Mutating a nanobody against SoxS

A phenylalanine wedged between a glutamate and an aspartate makes a conspicuous hydrophobic spot in a highly charged stretch of SoxS, the superoxide response transcriptional regulator of Enterobacterales. This protein is our target, and the binder is a nanobody. Every structure and binding effect described here is a computed prediction, and none has been measured in a laboratory.

The target sequence is: MAHQEIIETLTQWIDEHIDQPLNIDVVAKKSGYSKWYLQRMFRTVKHKTLGDYIRQRRLEMAARELRNTQRPIFDIAMDYGYVSQQTFSRVFRREFDQTPTNYRQHA

The starting nanobody is: QLQLVESGGGLVQAGGSMRLSCAASGTFNIVFMGWHRQAPGKQRELVARIRLTLPQYDDSVKGRFTISRDNTKNTVYLQMNSLKVEDTAVYYCAARKSSPDPDSPVDDYWGQGTQVTVSS

Residues are numbered sequentially along each chain, without an antibody numbering scheme. Each round mutates the nanobody's binding loops (CDR1, CDR2 and CDR3) and compares the result with the baseline, the best design so far. The starting design has no reliable placement on SoxS, so its residues begin with no contacts we can assign.

What happens with L52M, which trades a branched leucine in CDR2 for a more flexible methionine? Predicted affinity is lower, and the starting design remains the baseline. The mutant has no settled position either, so contacts cannot explain the loss.

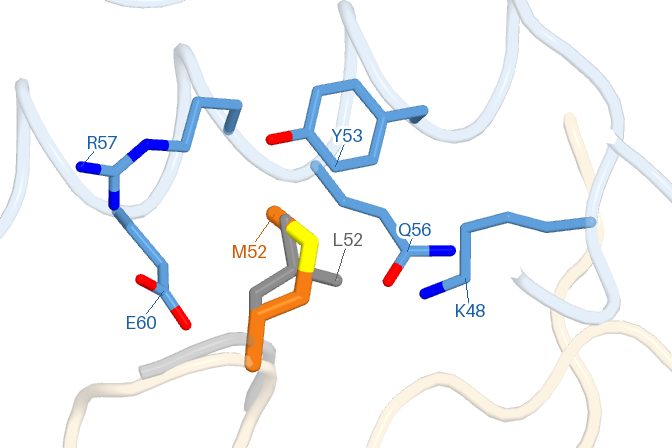
L52M is shown with the old side chain in gray, the new one in orange, and target Lys48, Tyr53, Gln56, Arg57 and Glu60 in blue. Each close-up shows one of several predicted models, with close polar atoms joined by dashes; the description keeps to bonds found in a majority of the models.

How does R96S fare, replacing a long, positive side chain in CDR3 with a small polar one? It is predicted to be deleterious and is dropped. Where this variant sits on the target is uncertain.

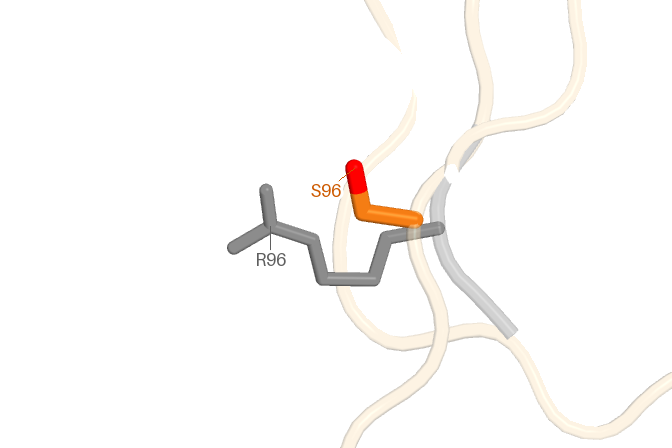
R96S is shown with the old binder laid onto the new pose and no target residue near enough to draw.

What about R49K+S98K, which keeps a positive charge in CDR2 and adds one in CDR3? By the model, the pair is less likely to bind. No dependable complex emerges, and neither lysine can be blamed separately.

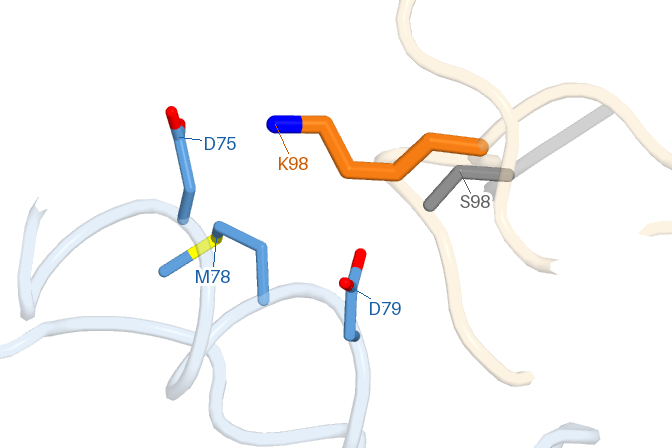
S98K appears near target Asp75, Met78 and Asp79, with the old binder laid onto the new pose.

What if R96Q+D103Q turns two opposite charges in CDR3 into neutral glutamines? The combination is predicted to be damaging, again without a clear placement. Both variants lacking the binder's Arg96 lose ground, which hints that it is useful, although the second mutation clouds this round.

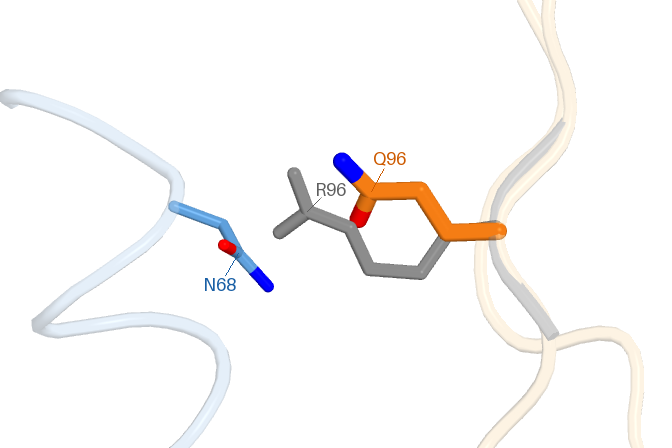
R96Q appears near target Asn68, with the old binder laid onto the new pose.

How does the design respond to F28W+P102E, a larger aromatic ring in CDR1 and a new acid in CDR3? The pair is predicted to be neutral and is not carried forward. It does, however, yield an interpretable complex. The binder's Trp28 just grazes target His47, while its Glu102 forms a salt bridge with target Arg90, rests against Val91 and makes a backbone hydrogen bond to Arg94. An acid suits those arginines chemically, but plausible contacts do not guarantee a predicted gain.

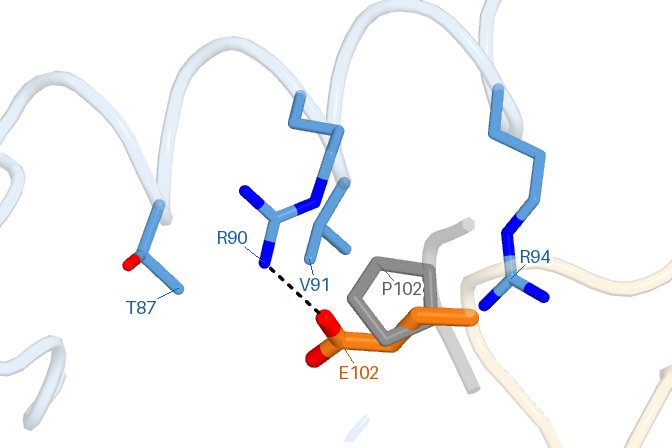
P102E is shown with target Thr87, Arg90, Val91 and Arg94.

What follows from Y57S, which removes an aromatic ring from CDR2 but keeps a hydroxyl group? Predicted affinity drops, so the tyrosine stays. There is no trustworthy interface from which to read a cause.

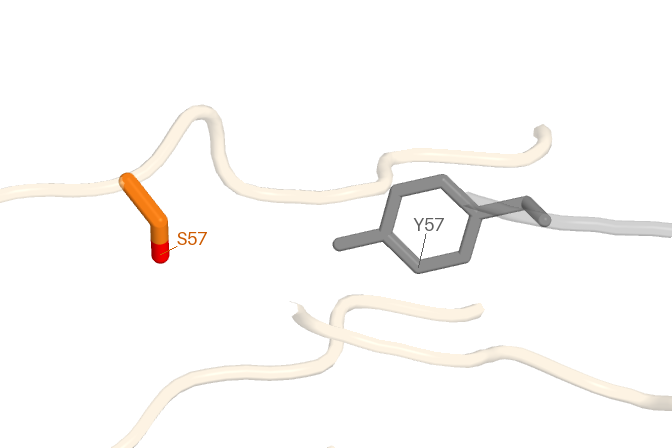
Y57S is shown with the old binder laid onto the new pose and no target residue within drawing range.

And what of L54F, which puts an aromatic ring in place of a CDR2 leucine? This mutation is predicted to be deleterious. The side chain remains hydrophobic, so shape may matter, but the uncertain placement leaves that a guess.

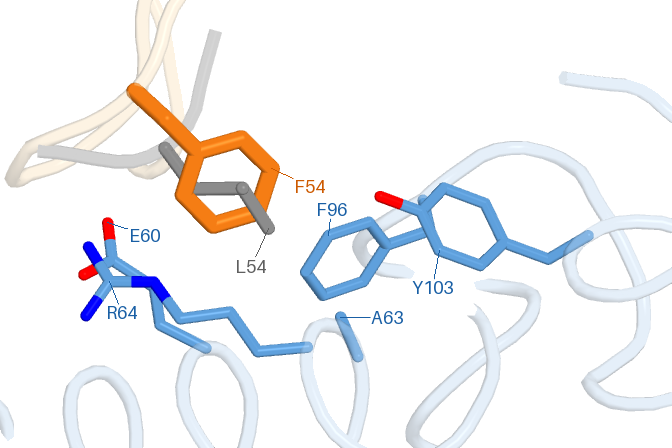
L54F is shown with target Glu60, Ala63, Arg64, Phe96 and Tyr103.

How does R49H compare, giving CDR2 a shorter, mostly uncharged histidine? The model finds it less likely to bind and cannot place it firmly. Neither substitute for the binder's Arg49 has helped, suggesting that arginine's reach or hydrogen bonding is worth keeping.

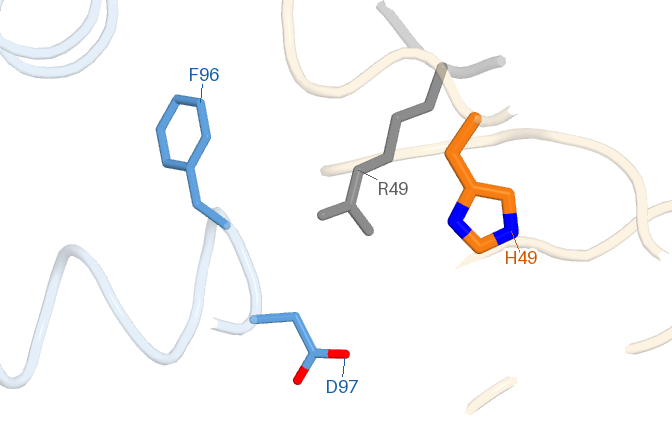
R49H is shown beside target Phe96 and Asp97.

What comes of F32L+K97R, which trims an aromatic side chain in CDR1 and exchanges one basic residue for another in CDR3? Predicted affinity is lower, and the baseline is still the starting design. With the complex unresolved, the cause stays open.

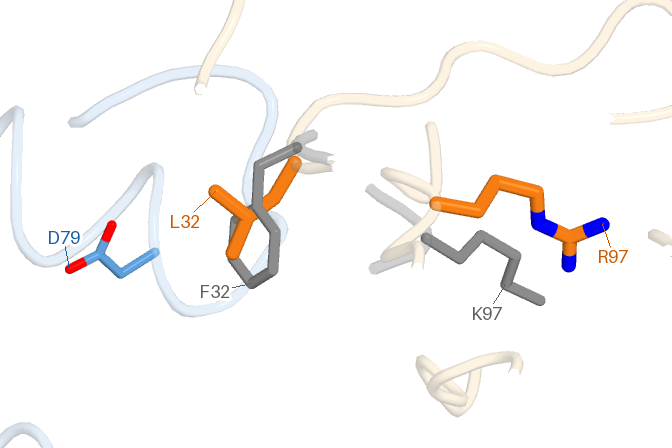
F32L+K97R appears with target Asp79, the old binder being laid onto the new pose.

What does N29D do, adding a negative charge to CDR1 with almost no change in shape? It is predicted to be beneficial and becomes the new baseline. The nanobody now has a defined position, with its Asp29 lying against target Lys48 and Asp52 and hydrogen bonding to both the backbone and side chain of target Thr49. A carboxylate accepts hydrogen bonds well, and the nearby lysine probably helps offset repulsion from the target's Asp52.

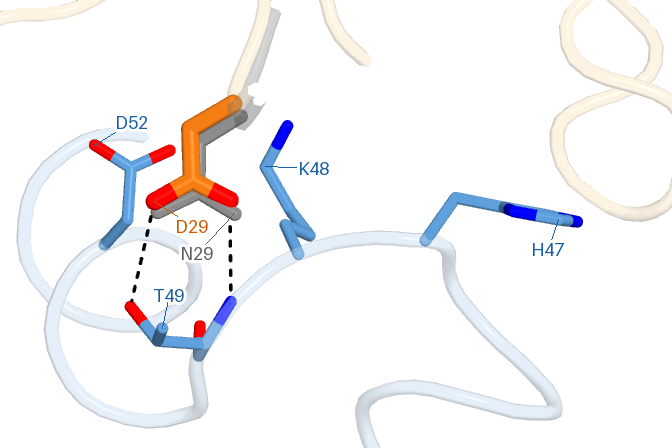
N29D is shown with target His47, Lys48, Thr49 and Asp52.

With Asp29 in place, what is the effect of F32L alone, given that the binder's Phe32 only brushes target Glu95 and Asp97? The mutation is predicted to be damaging, and the defined placement is lost. Such light contacts do not explain the result, though the ring may help support the binder's own loops.

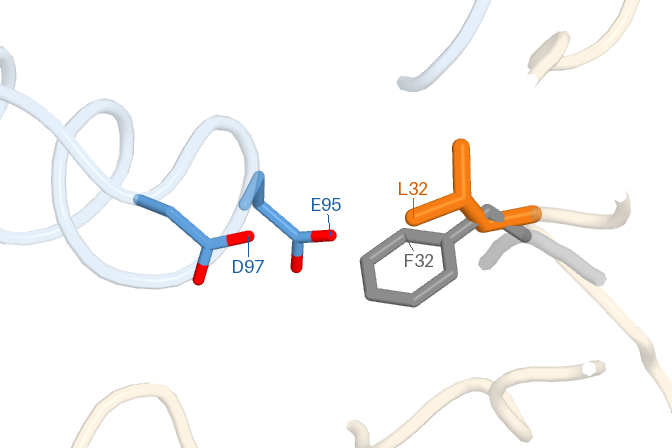
F32L is shown beside target Glu95 and Asp97.

How does L52M behave on this baseline, where the binder's Leu52 nestles among target Lys48, Tyr53, Gln56 and Arg57 and makes a backbone hydrogen bond to Glu60? Predicted affinity is far lower, and the mutation is discarded. The variant can no longer be placed reliably. With its present neighbors, flexible methionine may fill this patch less securely than leucine.

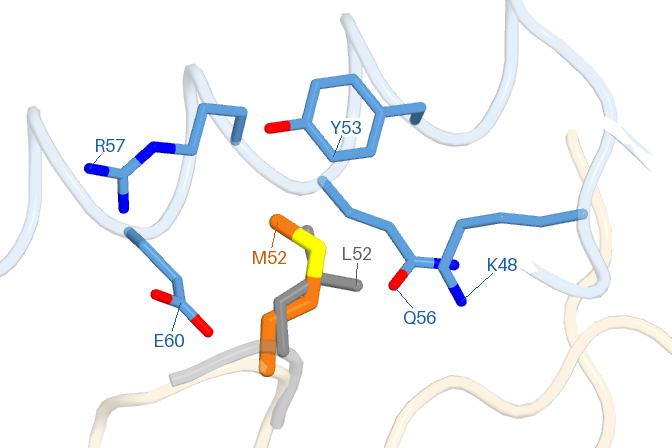
L52M is shown among target Lys48, Tyr53, Gln56, Arg57 and Glu60.

What happens when P102Y replaces the CDR3 proline that rests on target Val91? The design is less likely to bind, by the model, so proline stays. The binder's Tyr102 touches target Arg55 and Val91 and makes a backbone hydrogen bond to Arg94. Contacts also shift in CDR1, where Asp29 gains a salt bridge with target Lys48 but loses its bonds to Thr49. The bulky ring, or the loss of proline's stiffness, may push the binder into a less favorable fit.

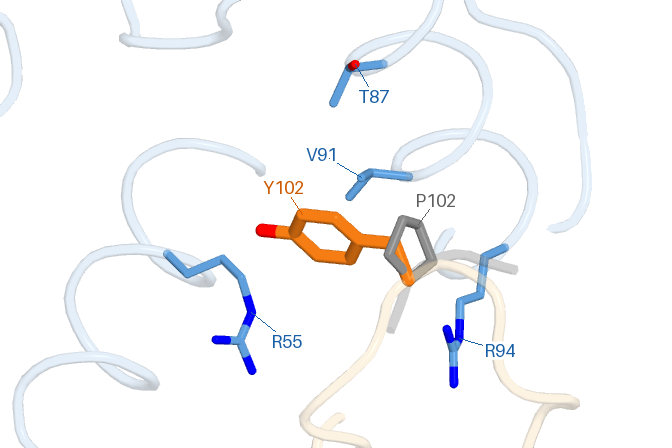
P102Y is shown with target Arg55, Thr87, Val91 and Arg94.

What about F32Y+T53W, when the binder's Phe32 skims target Glu95 and Asp97 and its Thr53 hydrogen bonds to target Glu60 through backbone and side chain? The pair is predicted to be severely damaging and leaves no credible complex. Replacing a small hydroxyl-bearing residue with tryptophan could disrupt the bonds to Glu60, but the tyrosine may contribute too.

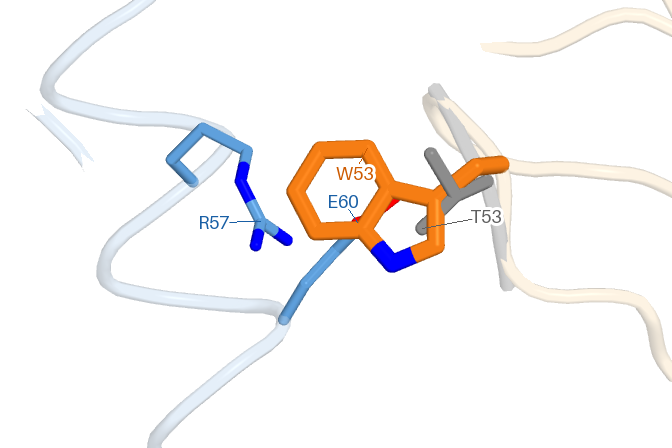
T53W appears near target Arg57 and Glu60, with the variant laid onto the earlier design's pose.

How does I30L+V106T fare, given that the binder's Ile30 makes a backbone hydrogen bond to target Lys48 and its Val106 scarcely reaches target Arg94? It is predicted to be tolerated, with no real gain, and the baseline holds. Leu30 only grazes target Lys48 and Gln56, while Thr106 settles against Arg94. The binder's Asp29 exchanges its bonds to target Thr49 for a salt bridge with Lys48 and a hydrogen bond to Gln56. Gains and losses seem to cancel.

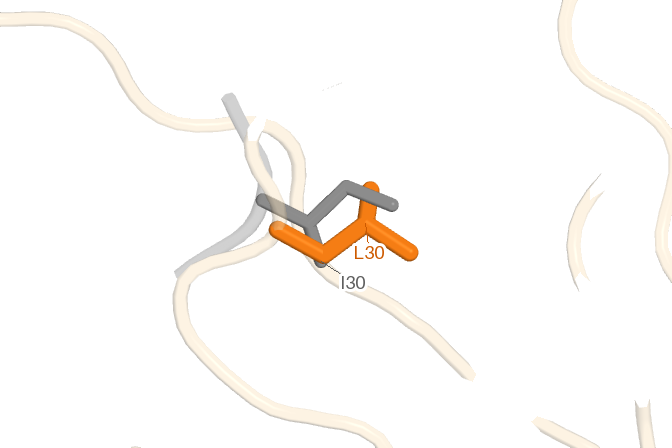
I30L is shown with no target residue close enough to draw.

What does P100W do at a CDR3 position where proline makes only glancing contact with target Arg55? The mutant is much less likely to bind, by the model, and its position becomes uncertain. That faint contact offers little explanation. Proline may be holding the loop in shape, or tryptophan may simply be too large.

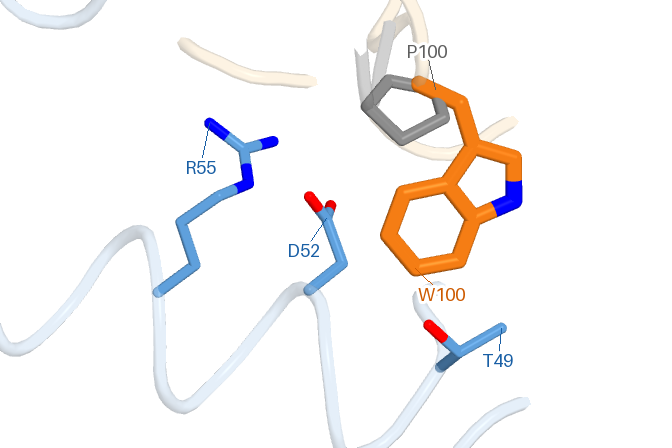
P100W is shown with target Thr49, Asp52 and Arg55.

In the baseline, the binder's Arg51 lies against target Glu60 and Phe96, forms a salt bridge with Glu95 and hydrogen bonds to that glutamate's backbone. Its Leu52 still sits among target Lys48, Tyr53, Gln56 and Arg57. What follows from R51Y+L52M? Predicted affinity is far higher, and both mutations join N29D in the baseline.

Tyr51 fits against target Gln56, Glu60 and Phe96 and hydrogen bonds to Glu95, while Met52 lies along target Tyr53, Gln56, Arg57 and Glu60. Nearby, the binder's Phe32 now meets target Phe96, its Leu54 meets Ala63, and its Thr53 gains a backbone hydrogen bond to Arg64. The bonds from Asp29 to target Thr49 disappear, so they seem dispensable. Because L52M alone was strongly unfavorable on the same baseline, the gain appears to need Tyr51, whose ring may seat CDR2 more snugly while retaining a polar link to Glu95. R51Y is not tested alone, so we cannot tell whether methionine now helps or is merely carried along.

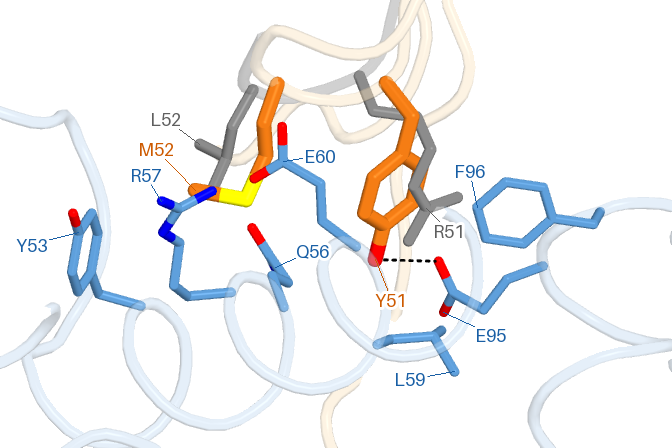
R51Y+L52M is shown with target Tyr53, Gln56, Arg57, Leu59, Glu60, Glu95 and Phe96.

What comes of M52T+P100W, with the binder's Met52 spread across target Tyr53, Gln56, Arg57 and Glu60 and its Pro100 brushing target Asp52 and Arg55? The pair is predicted to be strongly deleterious and is dropped. No reliable placement remains. Threonine may be too short to cover the helix, but P100W was very costly by itself on the previous baseline and could account for the loss.

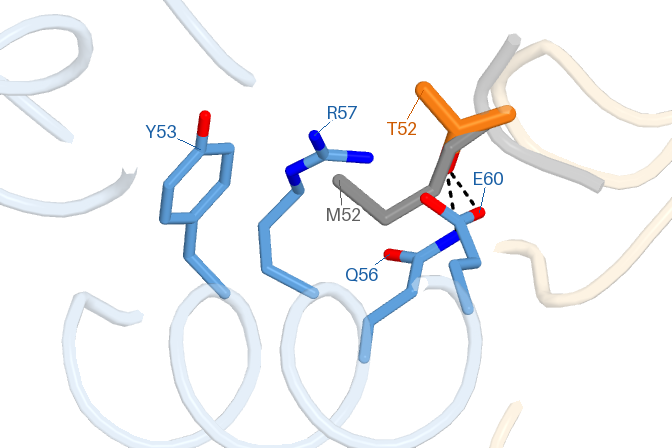
M52T is shown with target Tyr53, Gln56, Arg57 and Glu60.

How does Y51H+P102W compare, altering the tyrosine that contacts target Gln56, Glu60, Glu95 and Phe96 and the proline whose backbone bonds to target Arg94? Predicted affinity is lower, so the baseline stands. His51 keeps those partners and adds a hydrogen bond to Glu60, while Trp102 keeps the backbone bond and leans on target Thr87, Val91 and Arg94. Elsewhere, the binder's Val31 loses its packing against target Gln56, its Phe32 slips off Phe96, and its Thr53 loses the backbone bond to Arg64. These losses may outweigh the local gains, though neither mutation is isolated.

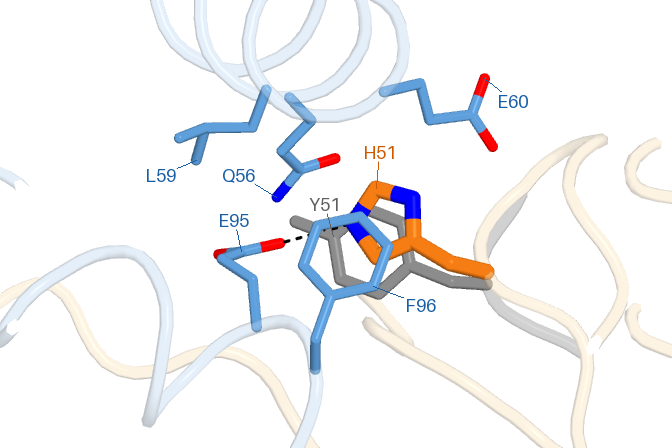
Y51H is shown with target Gln56, Leu59, Glu60, Glu95 and Phe96.

The best design overall is N29D+R51Y+L52M. Its predicted affinity is far higher than that of the starting nanobody, and its interface is modelled with moderate confidence.

Its sequence is: QLQLVESGGGLVQAGGSMRLSCAASGTFDIVFMGWHRQAPGKQRELVARIYMTLPQYDDSVKGRFTISRDNTKNTVYLQMNSLKVEDTAVYYCAARKSSPDPDSPVDDYWGQGTQVTVSS

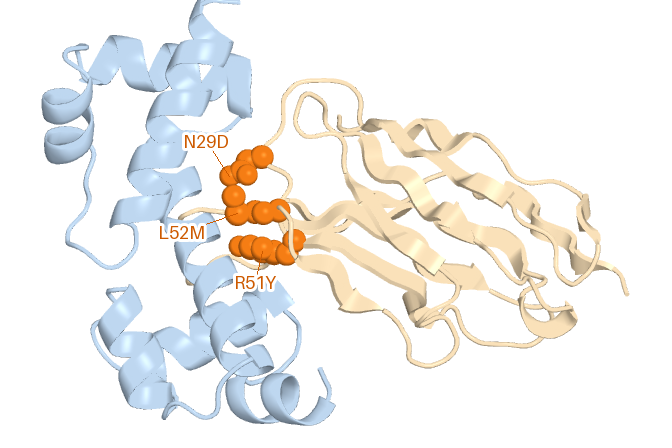
The final complex shows SoxS in pale blue and the nanobody in pale orange, with the side chains of N29D+R51Y+L52M as orange spheres.

For this target, the predictions favor a CDR2 that lies closely along the helix bearing Gln56 and Glu60 and reaches across to Phe96. The preferred binder residues are a hydrogen-bonding aromatic, tyrosine, at 51, a hydrophobic side chain at 52, a small hydroxyl-bearing threonine at 53 for target Glu60 and Arg64, and leucine at 54 against target Ala63, Arg64 and Arg67. Methionine at 52 appears in an improved design only alongside Tyr51.

Around that core, the predictions favor complementary charges: the binder's Asp29 facing target Lys48, its Arg49 and Arg96 facing target Asp97, and its Asp103 facing target Arg90. They also favor keeping the binder's Phe32 against target Phe96, and keeping the prolines of CDR3, a loop that holds target Arg94 largely through backbone hydrogen bonds. They argue against large aromatics at binder positions 100, 102 and 54, and possibly 53, and against stripping the ring from its Phe32 or Tyr57. A larger side chain can add contacts of its own and still lower predicted affinity, so judge each mutation by the whole interface.